The target was a Mut7-C RNAse domain-containing protein from Candidatus Bathyarchaeota.

Target sequence: MKRDEPRFLVDGMLGSLARWLRMLGYDVEYKSEWEDERLLKEAARSGRVLLTGDLELYRRASRKALRAYLVKVGDRDEALHKLSERFRLRLTLNPKLSRCPLCNTPLKPVGKREAEGKVPPSVLRRKRRFWICRNPGCGKIYWKGSHWDKIKDTLRKVSDRRG

Starting minibinder: DKELDEAIKNGKPFSPTPEVEKVFDELEPLVPEFAKVKDPEERRRVVEEKVREVLKEFGLENEPYLLKEAVEDMVELAEEQ

In silico complex, binder last:
Amino acid sequence: MKRDEPRFLVDGMLGSLARWLRMLGYDVEYKSEWEDERLLKEAARSGRVLLTGDLELYRRASRKALRAYLVKVGDRDEALHKLSERFRLRLTLNPKLSRCPLCNTPLKPVGKREAEGKVPPSVLRRKRRFWICRNPGCGKIYWKGSHWDKIKDTLRKVSDRRG
Amino acid sequence: DKELDEAIKNGKPFSPTPEVEKVFDELEPLVPEFAKVKDPEERRRVVEEKVREVLKEFGLENEPYLLKEAVEDMVELAEEQ
């Protein structure tokens, strides 16, 4: 049985959390320049779960009957853990599901030919599989390497936390 | 971890540093020699030994994720020979 995935709206102090949730495949709106009033209006308009580390903003959202979740700032791994429990998030890094951490657009797999000219030549020589942001205006391209493995290990440790 | 977040934020989070480029510049010419080792387990051991040696030359011996990436890449290139 398929469940509707949560969509998030993240306040400006939580950019790292937003990028990690996007890599996990979640739809996360993040605008670092938005003020509290704009965040509240967007949460109301979109129905997204507002993620904030600001208790007063959280309380304002709650009084408006908006979906919100209070996050402890400064500990992304704990935040990911708590969110995974609260919203039943998968914590598995799967590039077929990932979104661009920079622009929130889904990625698509591409081969060596399409990556040509878009990655360092040394990377092109060593890697066979790439993923590109579907947003032509972004065009960022990703591959599996040491940073990928670091992210995977971090997510495994987050999954292993006792809560 | 801070370094990882900055790499992600900058939009080219996985581009090699000049030092990492030099590591691969030194390792890649050795791929034909790695390919001569037919046993997959022995080949991986030989590759790992050389990768550790080259990483040490560039002061990168304490980078376990780079070690893993370099070994995997060199083994895969050797298998393609």
């Amino acid at each position: 049985m398929k469940r509707d995935e949560p969509r998030f709206l993240v306040d400006g102090m939580l950019g790292s959390l937003a990028r990690w949730l996007r890599m996990l495949g979640y739809d996360v709106e993040y605008k670092s320049e938005w003020e509290d009033e704009r965040l509240l209006k967007e949460a109301a308009r979109s129905g997204r779960v507002l993620l904030t580390g600001d208790l007063e903003l959280y309380r304002r959202a709650s009084r408006k009957a908006l979906r919100a979740y209070l996050v402890k700032v400064g500990d992304r791994d704990e935040a990911l853990h708590k969110l995974s429990e609260r919203f039943r998030l998968r914590l598995t890094l799967n590039p077929k599901l990932s979104r661009c951490p920079l622009c929130n657009t889904p990625l698509k797999p591409v081969g060596k030919r399409e990556a040509e000219g878009k990655v360092p030549p040394s990377v092109l020589r060593r890697k066979r599989r790439f993923w590109i942001c579907r947003n032509p205006g972004c065009g960022k391209i990703y591959w599996k390497g040491s940073h990928w493995d670091k992210i995977k290990d971090t997510l495994r440790k987050v999954s292993d936390r006792r809560g | 971890d801070k370094e990882l977040d900055e790499a992600i934020k900058n939009g080219k989070p996985f581009s090699p540093t000049p030092e990492v480029e030099k590591v691969f510049d030194e390792l890649e010419p050795l791929v034909p020699e790695f390919a001569k080792v037919k046993d997959p387990e022995e080949r991986r051991r030989v590759v790992e030994e050389k990768v550790r040696e080259v990483l040490k030359e560039f002061g990168l011996e304490n980078e376990p994720y780079l070690l893993k990436e370099a070994v995997e890449d060199m083994v895969e290139l050797a298998e393609e020979q």

Every structure and binding outcome here came from a prediction model, and none was measured.

## Step 1: D5Y and G11Y

Let's begin with the binder's D5, in helix 1, which hydrogen-bonded to target S16 and W20 and formed a salt bridge with R76. Binder G11, in the following loop, grazed target L102 and K140. Both became tyrosine.

What happened to predicted binding was that it fell sharply, so the starting design remained the parent. Y11 reached target M23 and P101, but Y5 found no steady partner and the binder shifted. Losing the acid or adding bulk may have displaced it.

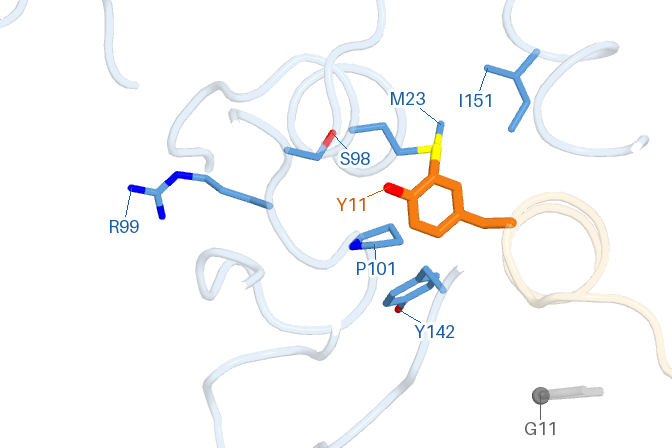
G11Y near target M23 and P101, with the old binder overlaid on the new pose, the old residue gray, the new one orange and target residues blue. These views use one predicted model apiece and draw its polar contacts as dashes; some don't hold up in repeat predictions, and the text doesn't count them.

## Step 2: F14V and F24L

Two binder rings became smaller side chains. Loop residue F14 had rested against target Y142, W143 and H147, and F24, in helix 2, against target R126.

With these mutations in place, the modelled binder appeared to underperform the parent. V14 kept only target H147, while L24 still met R126. Reduced packing seemed a plausible cause, since binder P16 also lost its contacts.

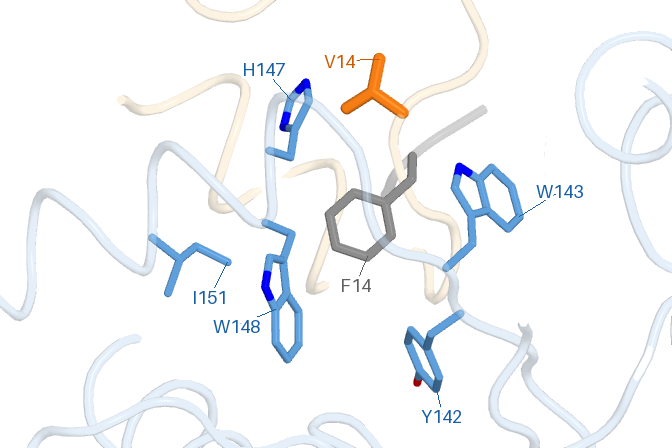
F14V beside target Y142, W143 and H147.

## Step 3: S15M and P16Y

In the same binder loop, S15 had skimmed target P120 and W143, while P16 sat on target P120 and V123.

The change was to methionine and tyrosine, and the predicted effect was a looser hold. Y16 kept the proline's partners and hydrogen-bonded to target R126, while M15 made little contact. The contacts did not explain the loss.

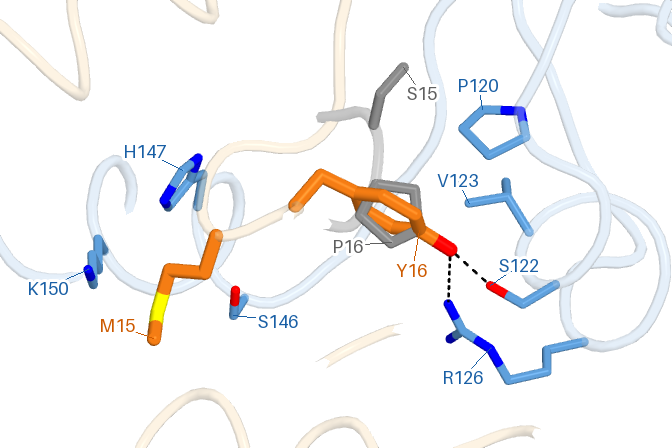
P16Y and S15M with target P120, V123, R126 and H147.

## Step 4: S15R, Y65L and E76R

Here the lightly engaged S15 changed alongside two residues in binder helix 4. Y65 had covered target S146, D149, K150 and D153, hydrogen-bonding to the last, and E76 had brushed target R128.

Compared with the parent, this binder showed a large loss of predicted affinity. R15 reached target W143, but L65 kept only target D149 and K150. R76 bonded to the backbone of target R126, yet sat near positive R128. Lost tyrosine contacts and charge repulsion could both have contributed.

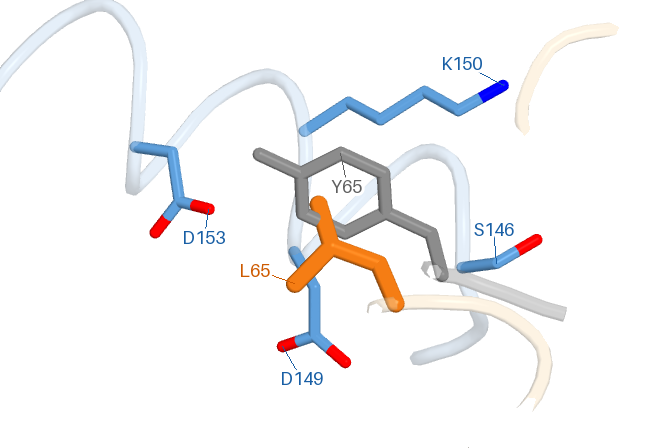
Y65L beside target S146, D149, K150 and D153.

## Step 5: D5E and E28D

Next, one binder acid grew and another shrank. D5 had engaged target S16, W20 and R76, and E28, in helix 2, had paired with target R125.

Modelled against the target, this variant lost affinity. Both acids kept their partners, so the contacts offered no clear reason.

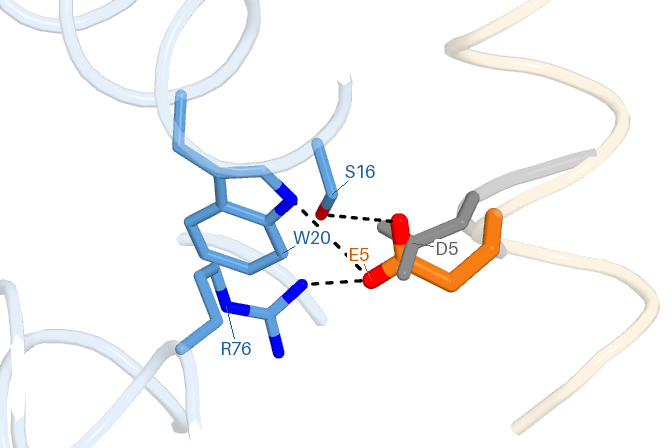
D5E with target S16, W20 and R76.

## Step 6: D5E and E76Q

Binder D5, with those same partners, again became glutamate. This time E76, at the fringe of target R128, became glutamine.

The prediction read as probably a better binder, and this became the parent. E5 preserved the aspartate's contacts, and Q76 hydrogen-bonded to the backbone of target R126. An amide can donate that bond without arginine's positive charge, which may have helped, although neither mutation was tested alone.

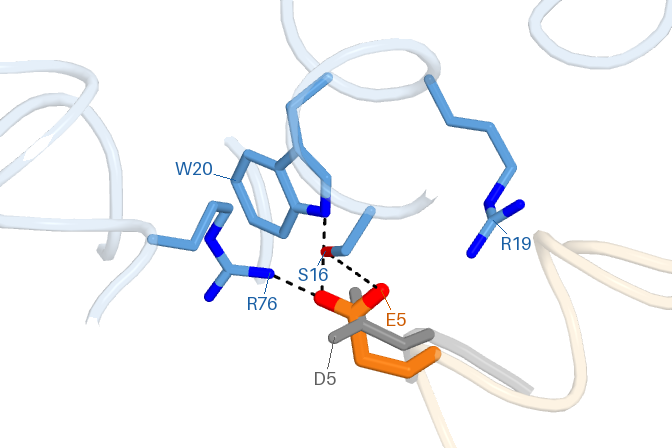
D5E among target S16, R19, W20 and R76.

## Step 7: I8V, K12W and L66Q

Binder I8, in helix 1, had nestled among target R19, W20, M23, P101 and I151. Loop residue K12 had no steady partner, and L66, in helix 4, hardly reached target S146.

With these mutations, predicted binding went up, and all three were carried forward. W12 settled against target M23, Y142, W148 and I151 and hydrogen-bonded to the W143 backbone. V8 kept most of the earlier packing, and Q66 stayed peripheral. Covering that hydrophobic patch with a large ring was a likely benefit, though the credit belonged to the set.

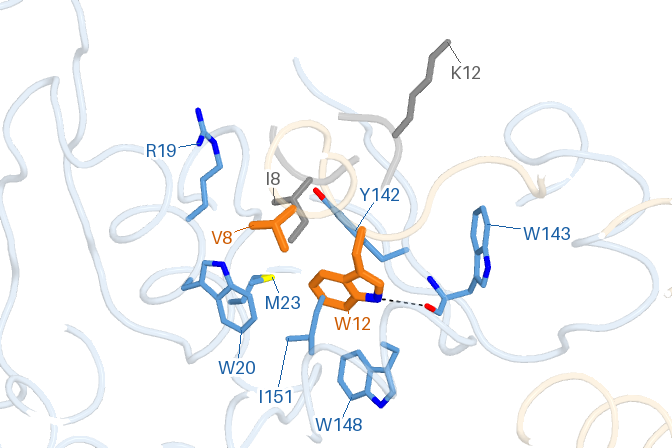
I8V and K12W with target W20, M23, Y142, W143 and W148.

## Step 8: F24M, Y65G and E69D

Binder F24 had leaned on target R126, and Y65 on the target helix from S146 to D153. E69, in helix 4, had bridged target R126 and K127 and hydrogen-bonded to S146.

With all three replaced, the modelled binder appeared to fall far short of the parent. M24 still met target R126, but G65 made almost no contact, and D69 lost the R126 bridge and its hydrogen bonds. Helix 4 probably needed the ring, the longer acid, or both.

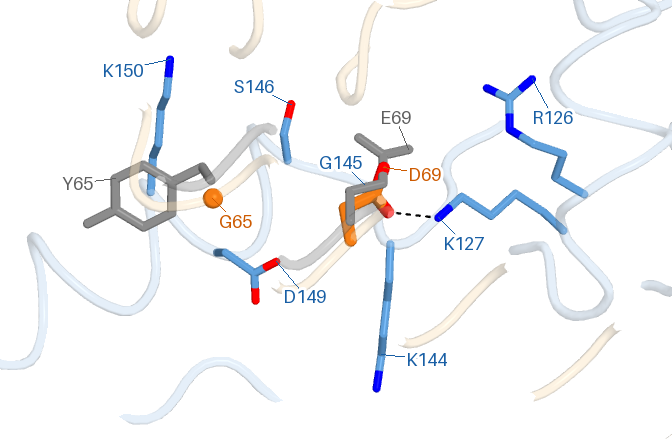
E69D and Y65G near target R126, K127, S146 and D149.

## Step 9: V8T, F24I and L77A

Binder V8 had touched target R19, W20, M23 and I151, and F24 target R126. L77, in helix 4, lay at the edge of target R125, R126 and R128.

The computed effect of these changes was a much looser hold. T8 hydrogen-bonded to target R19 but let go of W20 and I151, suggesting that a hydroxyl suited this greasy site poorly. I24 kept its partner and A77 had none, though either could have disturbed the binder's own packing.

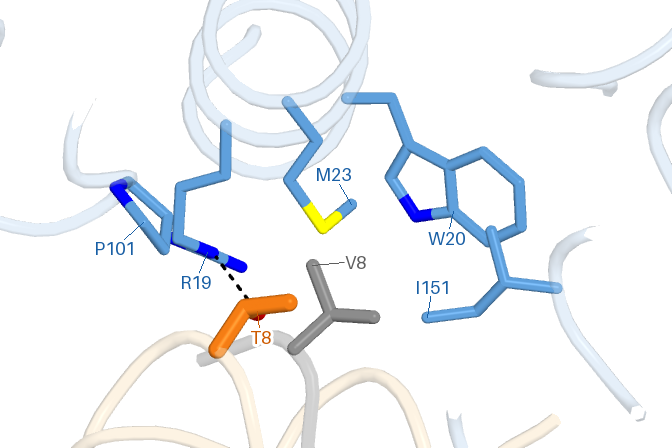
V8T among target R19, W20, M23 and I151.

## Step 10: P13S and F14L

Back in the binder loop, P13 had lain against target Y142 and W143, while F14 by now touched only target H147.

Relative to the parent, the binder carrying both mutations gained predicted affinity and took its place. S13 kept the packing and hydrogen-bonded to the backbone of target W143, as binder W12 gave up its own bond there and gained packing against target W131 and W143. L14 retained target H147. Serine, which unlike proline can donate hydrogen bonds, perhaps helped the loop settle, but its effect was not isolated.

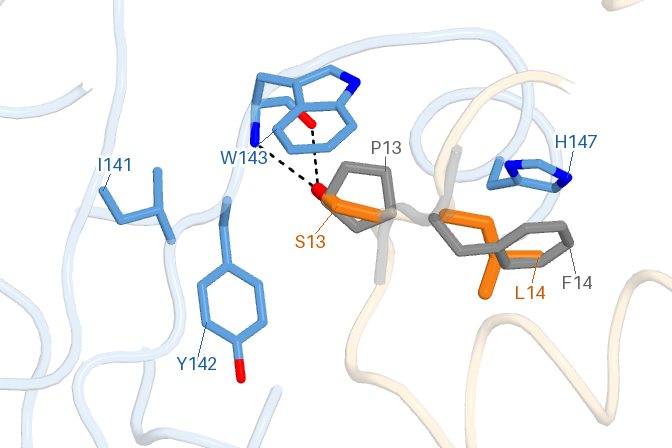
P13S and F14L beside target Y142, W143 and H147.

## Step 11: V8I and E21D

Binder V8, still against target R19, W20, M23 and I151, returned to isoleucine. E21, in helix 2, had hydrogen-bonded to target S122.

Modelled against the target, the variant lost a great deal of affinity. The binder moved, I8 lay against target R19, P101 and L102, and D21 scarcely reached S122. The shorter acid may have lacked reach, or isoleucine may have fitted poorly alongside the altered loop.

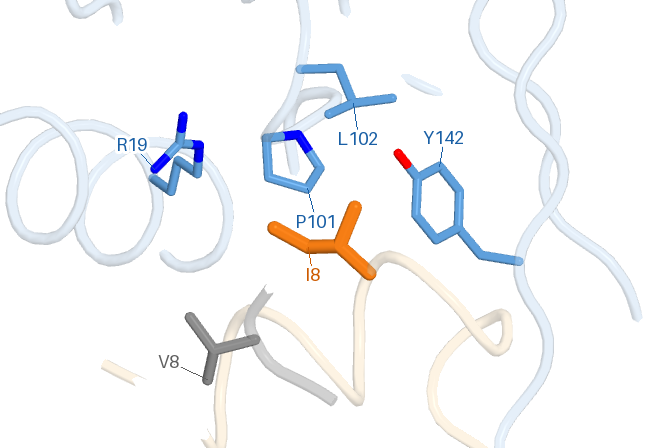
V8I near target R19, P101 and L102, with the old binder overlaid on the new pose.

## Step 12: Q76M and E80R

Near the binder's end, Q76 had bonded to the backbone of target R126, and E80 had paired with target R128.

The predicted verdict was probably a much worse binder. M76 lay against both arginines without the hydrogen bond, R80 faced positive target K112 and R128, and the pose changed. The missing bond and the reversed charge were both plausible causes.

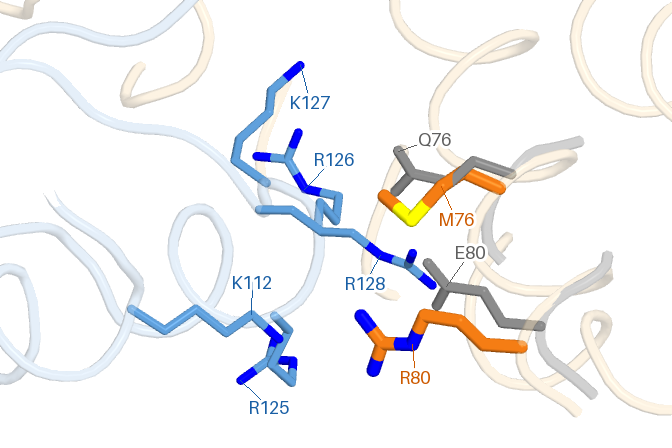
Q76M and E80R with target K112, R126 and R128.

## Step 13: N10D and E69R

Binder N10, in helix 1, had only brushed target L102, K140 and Y142, whereas E69 had engaged target R126, K127 and S146.

With these mutations, predicted binding dropped steeply. D10 remained marginal. R69 found a salt bridge to target D149, but surrendered the glutamate's bridges and sat near positive K127, probably a poor exchange.

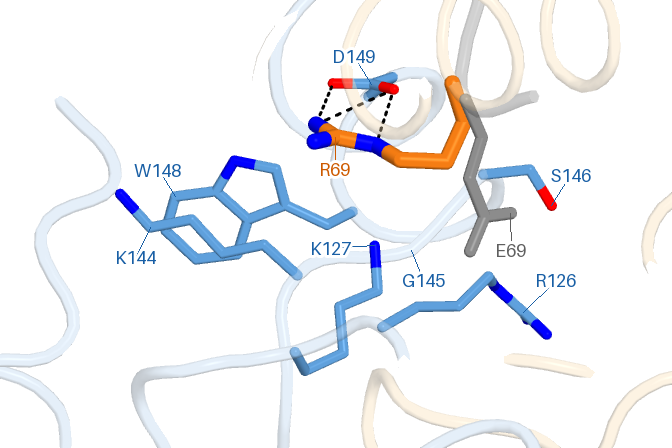
E69R among target R126, K127, S146 and D149.

## Step 14: S13R and D73H

Binder S13 had contacted target Y142 and W143, and D73, in helix 4, had formed salt bridges with target R126 and K127.

With both replaced, the modelled binder appeared to trail the parent badly. R13 traded the serine's contacts for a bond from its backbone to target H147. H73 still touched target R126, but without the bridges. Either loss might have accounted for the result.

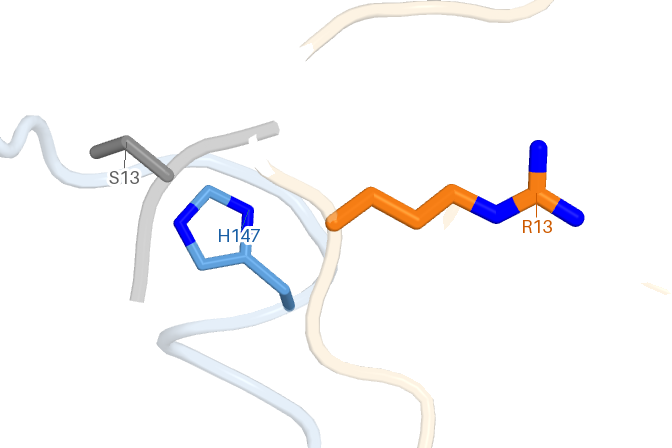
S13R beside target H147, with the old binder overlaid on the new pose.

## Step 15: D73E and L77A

Binder D73, paired with target R126 and K127, grew longer. L77, on the margin of the nearby target arginines, became alanine.

The predicted effect was a far looser hold. E73 kept its bridges and A77 had no steady contact, while binder E28 lost target R126. The longer acid may have disturbed its neighbours, or leucine may have supported the binder's fold, since both variants containing L77A fared poorly.

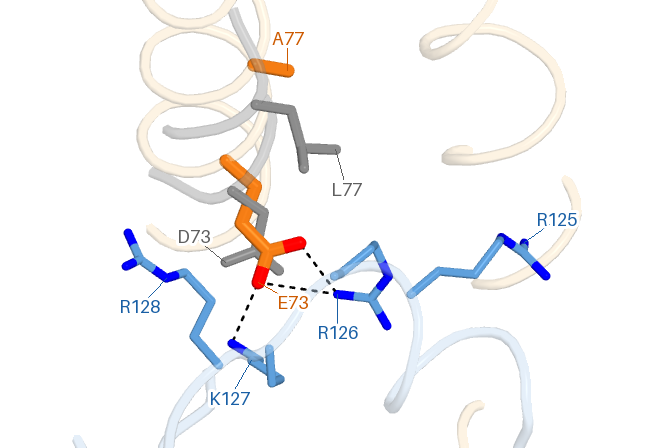
D73E and L77A near target R125, R126, K127 and R128.

## The resulting design

The best design came from step 10 and carried D5E, I8V, K12W, P13S, F14L, L66Q and E76Q. It was predicted to bind far better than the start, with a confidently modelled interface.

Final sequence: DKELEEAVKNGWSLSPTPEVEKVFDELEPLVPEFAKVKDPEERRRVVEEKVREVLKEFGLENEPYQLKEAVEDMVQLAEEQ

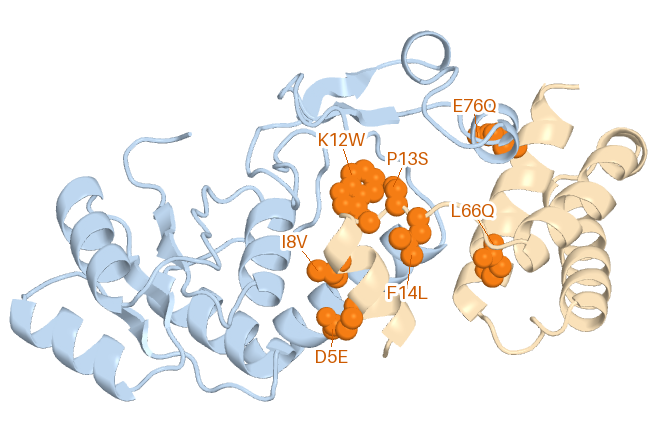
The final complex, with the target pale blue, the binder pale orange and side chains that differ from the start as orange spheres.

So what did the predictions favor, bearing in mind that mutations always came in groups? Around target W20, M23, Y142 and W148, they favored hydrophobic cover from binder L4, a compact valine at 8 and tryptophan at 12. A small hydrogen-bond donor at 13 and leucine at 14 completed that patch.

Along the target's basic stretch, R125 to R128, they favored binder acids at 25, 28, 69, 73 and 80, with phenylalanine at 24 and a neutral amide at 76. Binder E21 reached target S122, and Y65 covered the target helix around D149.

The changes to avoid, by these predictions, were positive charges facing that basic stretch, shorter acids at binder positions 21, 28 and 69, a polar residue at 8, and smaller side chains at 24, 65 and 77.